# A nanobody against a PTS EIIA type-4 domain

A lone histidine sits among the threonines, glycines and nonpolar side chains of this site on a PTS EIIA type-4 domain-containing protein from Fusobacteriaceae. All structures and outcomes here are model predictions, untested by experiment.

Target sequence: MFKIIVSGHGEFASAIEKTLEYIIGKQENIDYVNFNNGMGTIELEEKYRESILKNEDRETLFLTDLAGGTPFSTAVTLSQNMKNIYVLGGINIPTILAAIEYRDEESLEKAVGDIINHGKESLVMFQKQELNDNFQIEDGI

Starting nanobody (VHH): QVQLVESGGGLVQPGRSLRLSCAASGYDIRYLNMAWYRQAPGKQRELVASIYVGGITYYADSVKGRFTISRDNGKNTVYLQMNSLKPEDTAVYYCNVGDGDYWGQGTQVTVSS

Structure prediction before any mutation:
Amino acid sequence: MFKIIVSGHGEFASAIEKTLEYIIGKQENIDYVNFNNGMGTIELEEKYRESILKNEDRETLFLTDLAGGTPFSTAVTLSQNMKNIYVLGGINIPTILAAIEYRDEESLEKAVGDIINHGKESLVMFQKQELNDNFQIEDGI
Amino acid sequence: QVQLVESGGGLVQPGRSLRLSCAASGYDIRYLNMAWYRQAPGKQRELVASIYVGGITYYADSVKGRFTISRDNGKNTVYLQMNSLKPEDTAVYYCNVGDGDYWGQGTQVTVSS
């Protein structure tokens, strides 16, 4: 079971925590770290290190709100100096749900690809079916 | 750590153009949100333009249609093209890593007759 760290600007992470508790109940081994106004990169990094150290050598997946934002880039810096850290940016609720489903995968490297795909595919626009036009043609005959 | 060096400022007449450059080192700007801020004497620093991972841009209302932010990933450099410059654009312009605490030293832009 890999560790999940959810992090984002303002109350993004704490809002996600409440949302997940509502949808699927409380989950183990997920930490939520807000990047609040006035917080510097050093303080954020220390919070990430505290969360990672509790993980007892488990793999860690960072799920961040905005690719290229400070939560994302701080996690990337840590991943360059530590093994078994993966960092995603621009996540949504389905991305997090997929991460929870895949926690027991043998390789986080393999699971991350599927987690990303679930997140991308979950962003949909409602589309009208063209069958309504075909249905009208059939009726006209 | 990220280091940022701005260049391209100067004294220009109203209506003219300047291009500012922000050379980054210590990080690949493909994975950074980058921004230009400016600070006029006696005023607070204000956001001018930003460019996000994925290419979305933002502009302050005072510069929309006149300024263009861009990046060259090969040179690890962010640009601010400033057209139709006004005296109100006079300020020190700073490059910044998005919402982070990494800043350049700034470059002075003065728009005067």

Numbering is sequential along each chain, without an antibody scheme. In the starting model, binder Y27 hydrogen-bonds to the backbone of target S73. Binder N33, Y52 and V53 meet the target's L66–G68 loop. In CDR3, D99 hydrogen-bonds to target H9 and T70, and D101 to target T41. Each step makes one or more swaps in the reference, the best design so far.

## CDR1 and CDR3 at the target helices

Step 1. Y31->F is expected to leave the strength of the complex about unchanged. Either ring at this CDR1 position only grazes target G68 and F72, so the hydroxyl seems to contribute little. Binder Y27 gains contact with target V76, while binder Y52 loses target L66. The starting design remains the reference.

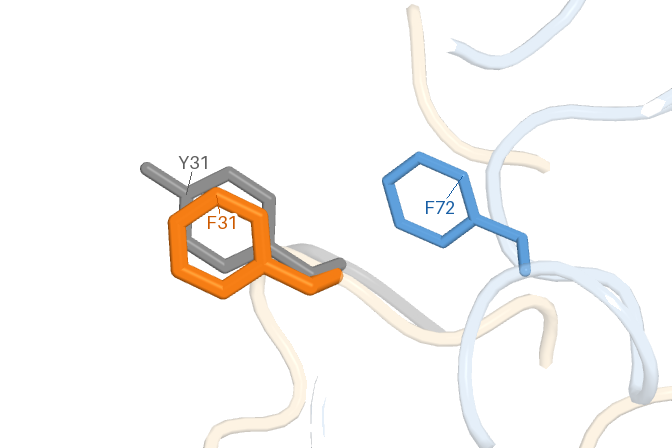
Y31->F near target F72, with the old side chain gray, the new one orange and target residues blue. These views use one predicted model apiece and draw its polar contacts as dashes; the text goes by what most predictions agree on, which may be fewer bonds.

Step 2. Swapping in Y31->F/G54->D/Y102->F gives a stronger predicted binder, which becomes the reference. The pose shifts, and F31 now lies against target V76 and Q80, with its backbone hydrogen-bonded to target S73. In CDR3, Y102 only brushed target T41, whereas F102 rests on T41 and T70, whose methyl groups suit a nonpolar ring. Position 54 has no lasting contact either way. Binder Y27 trades its bond to the S73 backbone for one to target T74. Y31->F did little alone, so the gain presumably needs at least one of its companions.

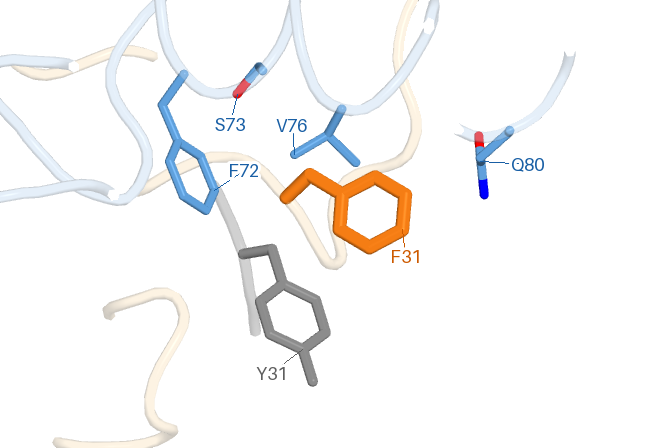
Y31->F with target F72, S73, V76 and Q80.

Step 3. The modeled complex suggests that R30->S loosens binding, and the swap is dropped. The long arginine just reaches target Q80, while serine makes no lasting contact. Binder F31 also loses Q80, and D99 replaces D101 as the hydrogen-bond partner of target H9. The cost may lie in these indirect changes.

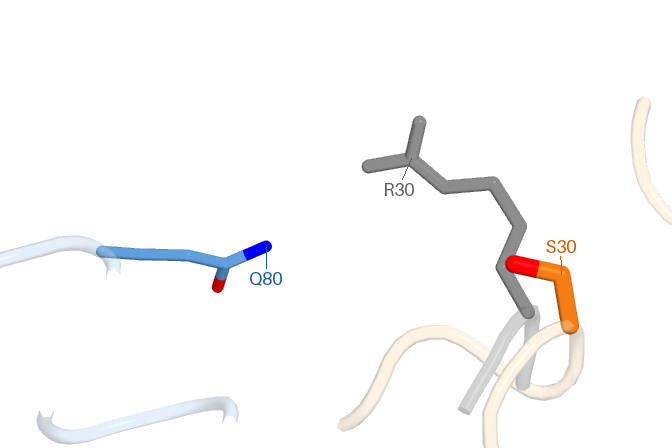
R30->S beside target Q80.

Step 4. In silico, the affinity of the G98->R variant declines, so the reference stays. This CDR3 glycine lies close to target H9, G68 and G69, but arginine finds no stable partner. Binder D99 takes over D101's bonds to H9 and the target T70 backbone, and binder F31 loses target Q80. A bulky side chain here probably rearranges the loop.

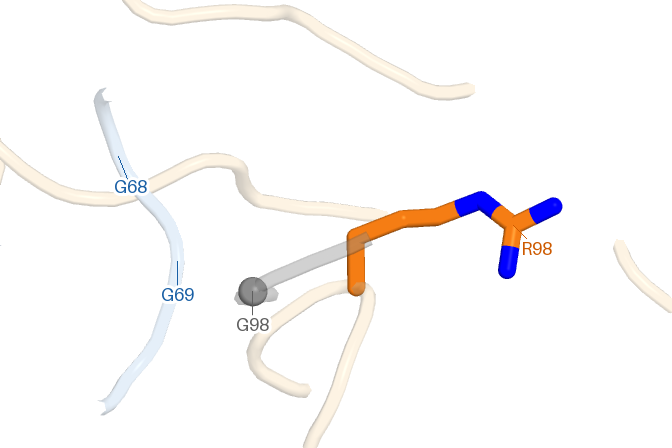
G98->R near target G68 and G69.

Step 5. Y27->D is expected to leave binding roughly as it is, and is not carried forward. The tyrosine lies against target T41, S73 and T74 and hydrogen-bonds to T74, while the short aspartate only skims T41, S73 and T77. Binder F31 also loses its bond to S73, though binder D101 gains contact with target H9. The contacts do not explain why these losses cost so little.

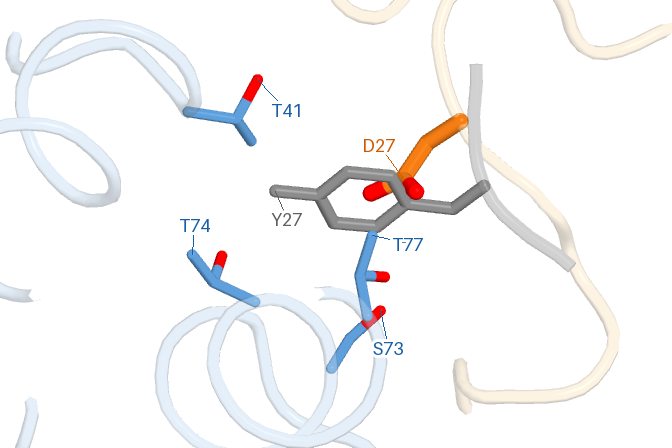
Y27->D among target T41, S73, T74 and T77.

## CDR2 and its neighboring loops

Step 6. Swapping in I56->S yields a stronger predicted binder and a new reference. Neither side chain at this CDR2 position keeps contact with the target. The one addition is elsewhere, a hydrogen bond from binder Y27 to the backbone of target T74. A small polar residue may suit the loop better, but the contacts give no direct explanation.

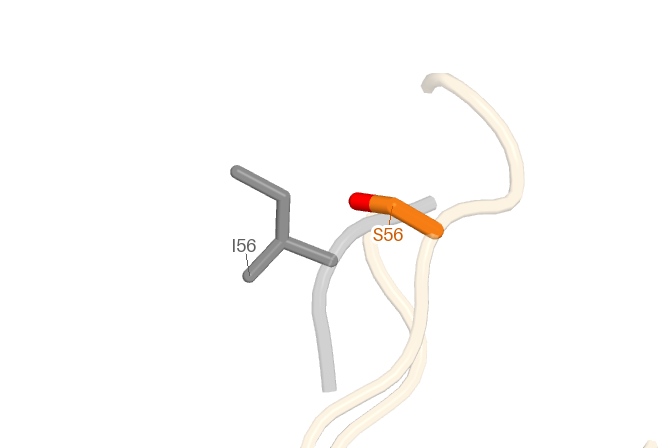
I56->S, with no target residue close enough to be drawn.

Step 7. The model suggests that G26->Y/F31->W/G98->D loosens binding sharply, and the set is discarded. The variant has no reliable placement on the target, so its contacts cannot be read. In the reference, G26 skirts target T41, F31 fits against target S73, V76 and Q80, and G98 lies near target H9, G68 and G69. All three swaps add bulk near the interface, making crowding plausible, but none can be singled out.

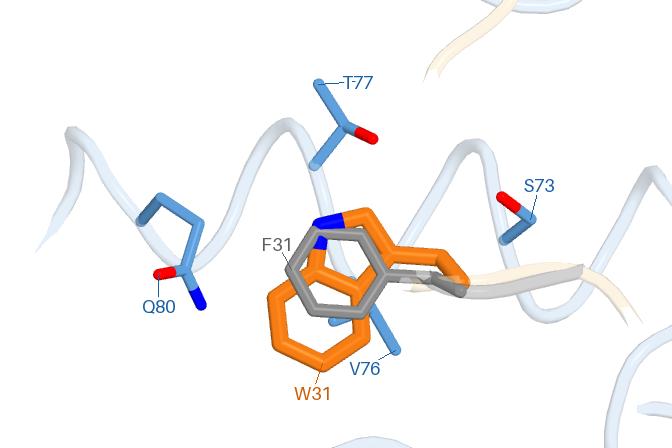
F31->W, with the variant laid onto the earlier design's pose, beside target S73, V76, T77 and Q80.

Step 8. In silico, the affinity of D54->G/G55->D/F102->Y falls far below that of the reference, which stands. Positions 54 and 55 stay clear of the target before and after. Y102 keeps target T41 but loses the contact F102 has with target T70. Its hydroxyl may fit poorly there, although replacing G55 could also strain CDR2.

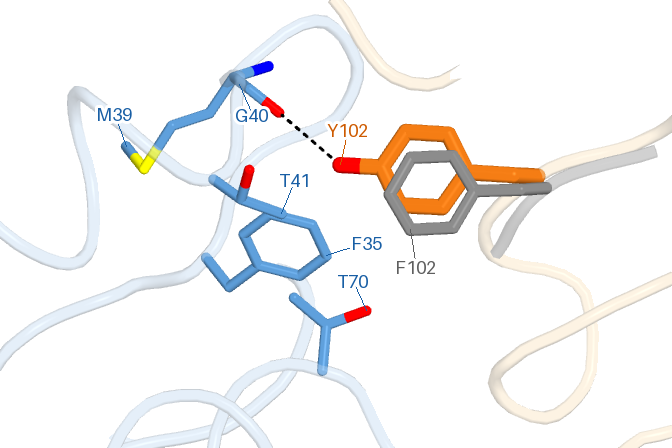
F102->Y with target F35, M39, G40, T41 and T70.

Step 9. Y58->I is expected to leave the complex about as strong, and is not kept. Neither the ring nor the branched side chain makes lasting contact with the target, which fits a tolerant CDR2 position outside the interface.

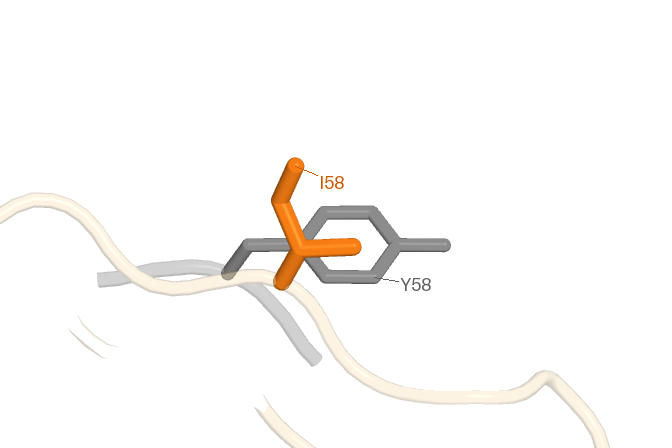
Y58->I, with no target residue near enough to be shown.

Step 10. Swapping in R30->S/V53->Y produces a stronger predicted binder, and both swaps enter the reference. V53 touches only target G68, whereas Y53 spreads over A67, G68 and F72. A broad ring can lie flat on this small-residue loop and reach the target's aromatic side chain. Binder Y27 gains a bond to the target T70 backbone as binder D101 loses one. Position 30 now has no lasting contact as either residue, and R30->S alone was unfavorable earlier. Y53 is therefore the likelier source of the gain, though it is not tested alone.

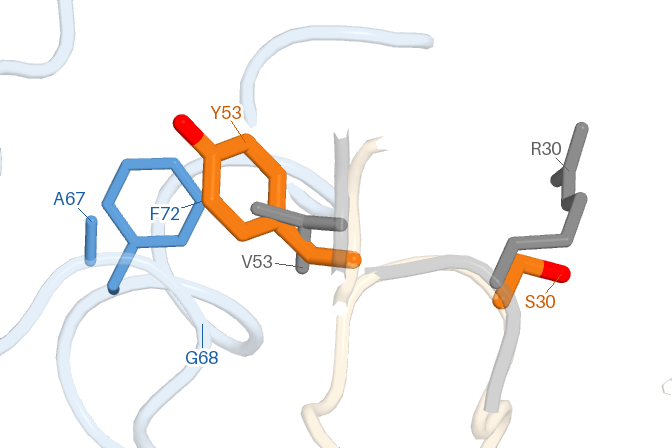
V53->Y and R30->S, with target A67, G68 and F72.

## The surface around target T70 and S73

Step 11. Modeling suggests that F31->P/G98->L greatly loosens binding, so the pair is dropped. No dependable pose emerges. Proline removes the ring that covers target S73, V76 and Q80 and restricts the CDR1 backbone. Leucine adds bulk where glycine just meets target H9 and T70. Either could be responsible, although every variant that replaces G98 has fared worse.

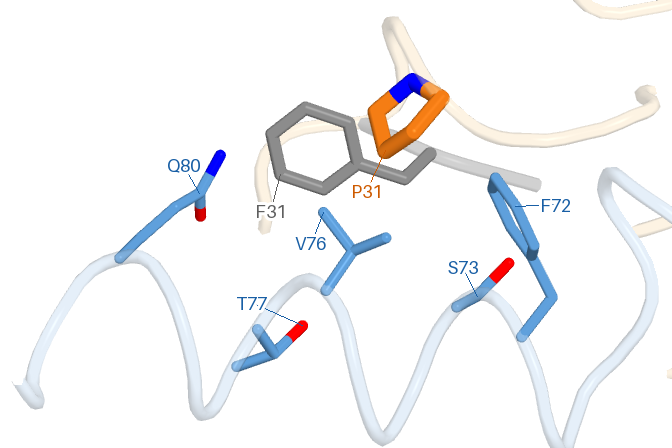
F31->P beside target F72, S73, V76, T77 and Q80.

Step 12. In silico, the affinity of the L32->H variant drops steeply, and the leucine is retained. Both side chains touch target S73. With histidine, however, binder Y27 loses its hydrogen bond to S73 and binder F102 loses target T70, while binder F31 and D99 gain bonds to S73 and target H9, respectively. Leucine may support the surrounding rings in a way that a flat, polar imidazole cannot.

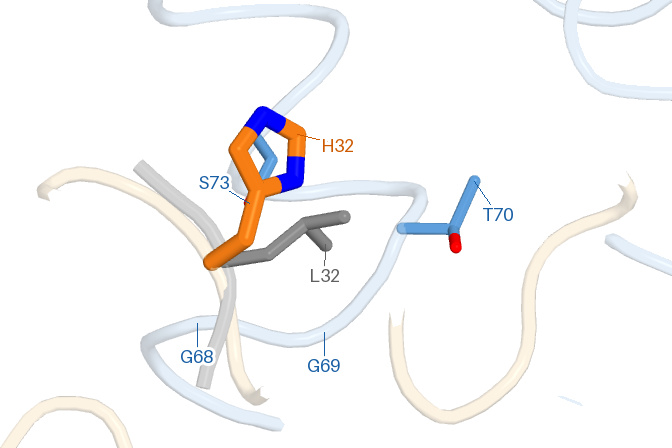
L32->H with target G68, G69, T70 and S73.

Step 13. Y53->V/F102->H is expected to weaken the complex greatly, and the reference stays. V53 keeps target A67 and G68 but cannot reach F72, and H102 keeps target T41 but loses T70. The pose shifts, pulling binder Y27 off target S73 and the T70 backbone, while binder D99 bonds to target H9 and T70. The two swaps cannot be separated, but as in step 8, a more polar ring at 102 accompanies a lost T70 contact.

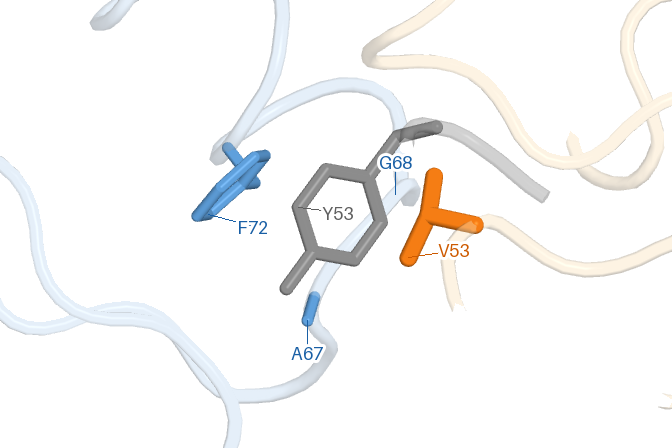
Y53->V near target A67, G68 and F72.

Step 14. Swapping in Y27->M leaves a weaker predicted binder, so the tyrosine stays. Here Y27 rests against target T41 and S73 and hydrogen-bonds with T70, S73 and T74. Methionine, with no hydroxyl, keeps only T41, and binder F102 loses T70. Since aspartate was tolerated in an earlier reference, polarity may matter more than the ring, or Y27 may have become more important as its bonds accumulated.

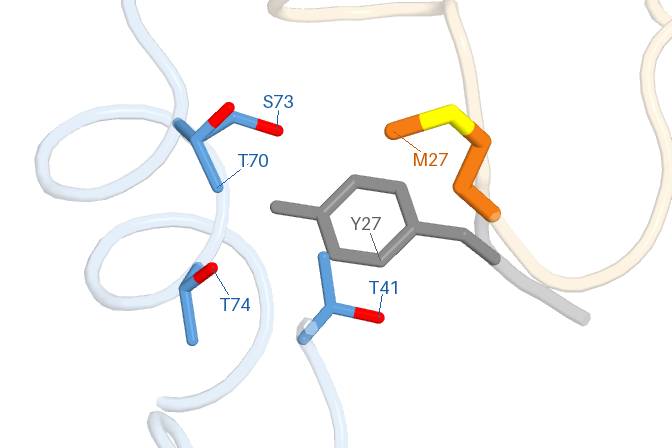
Y27->M among target T41, T70, S73 and T74.

Step 15. The model suggests that D101->Q loosens binding severely, and it is not adopted. D101 hydrogen-bonds to target H9 and T70 and sits against target F35, whereas the glutamine variant cannot be placed reliably. Glutamine is longer and neutral, so the site probably depends on the short carboxylate's geometry, its charge or both.

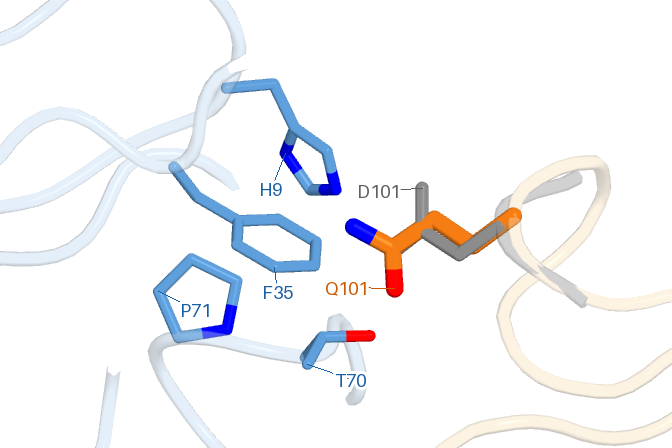
D101->Q, with the variant laid onto the earlier design's pose, beside target H9, F35, T70 and P71.

## The assembled interface

The best design overall comes from step 10 and carries R30->S/Y31->F/V53->Y/G54->D/I56->S/Y102->F. It is predicted to bind far more strongly than the starting nanobody, with a confidently modeled interface.

Final sequence: QVQLVESGGGLVQPGRSLRLSCAASGYDISFLNMAWYRQAPGKQRELVASIYYDGSTYYADSVKGRFTISRDNGKNTVYLQMNSLKPEDTAVYYCNVGDGDFWGQGTQVTVSS

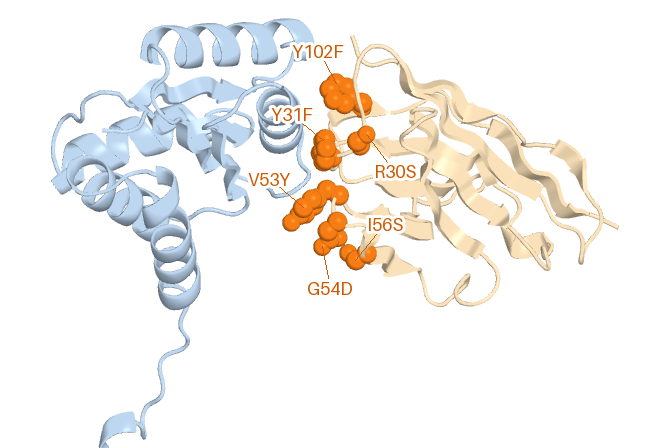
The whole final complex, with the target pale blue, the binder pale orange and side chains that differ from the start as orange spheres.

## What the target wants

The predictions favor a short acidic residue at binder position 101, facing target H9 and T70, with aromatic rings around the site. F102 covers target T41 and T70, F31 covers S73, V76 and Q80, and Y53 spans A67, G68 and F72. Support for these rings comes from combined swaps. At binder position 27, tyrosine's hydrogen bonding suits the target's serine and threonines, although aspartate is tolerated in an earlier design.

The models also favor keeping binder L32 against target S73, and serine over isoleucine at 56. Binder N33, never varied, holds the target backbone at A67 and G68. They disfavor bulk at 98, histidine at 32, methionine at 27 and glutamine at 101. Less certainly, they argue against polar rings at 102 and tryptophan or proline at 31.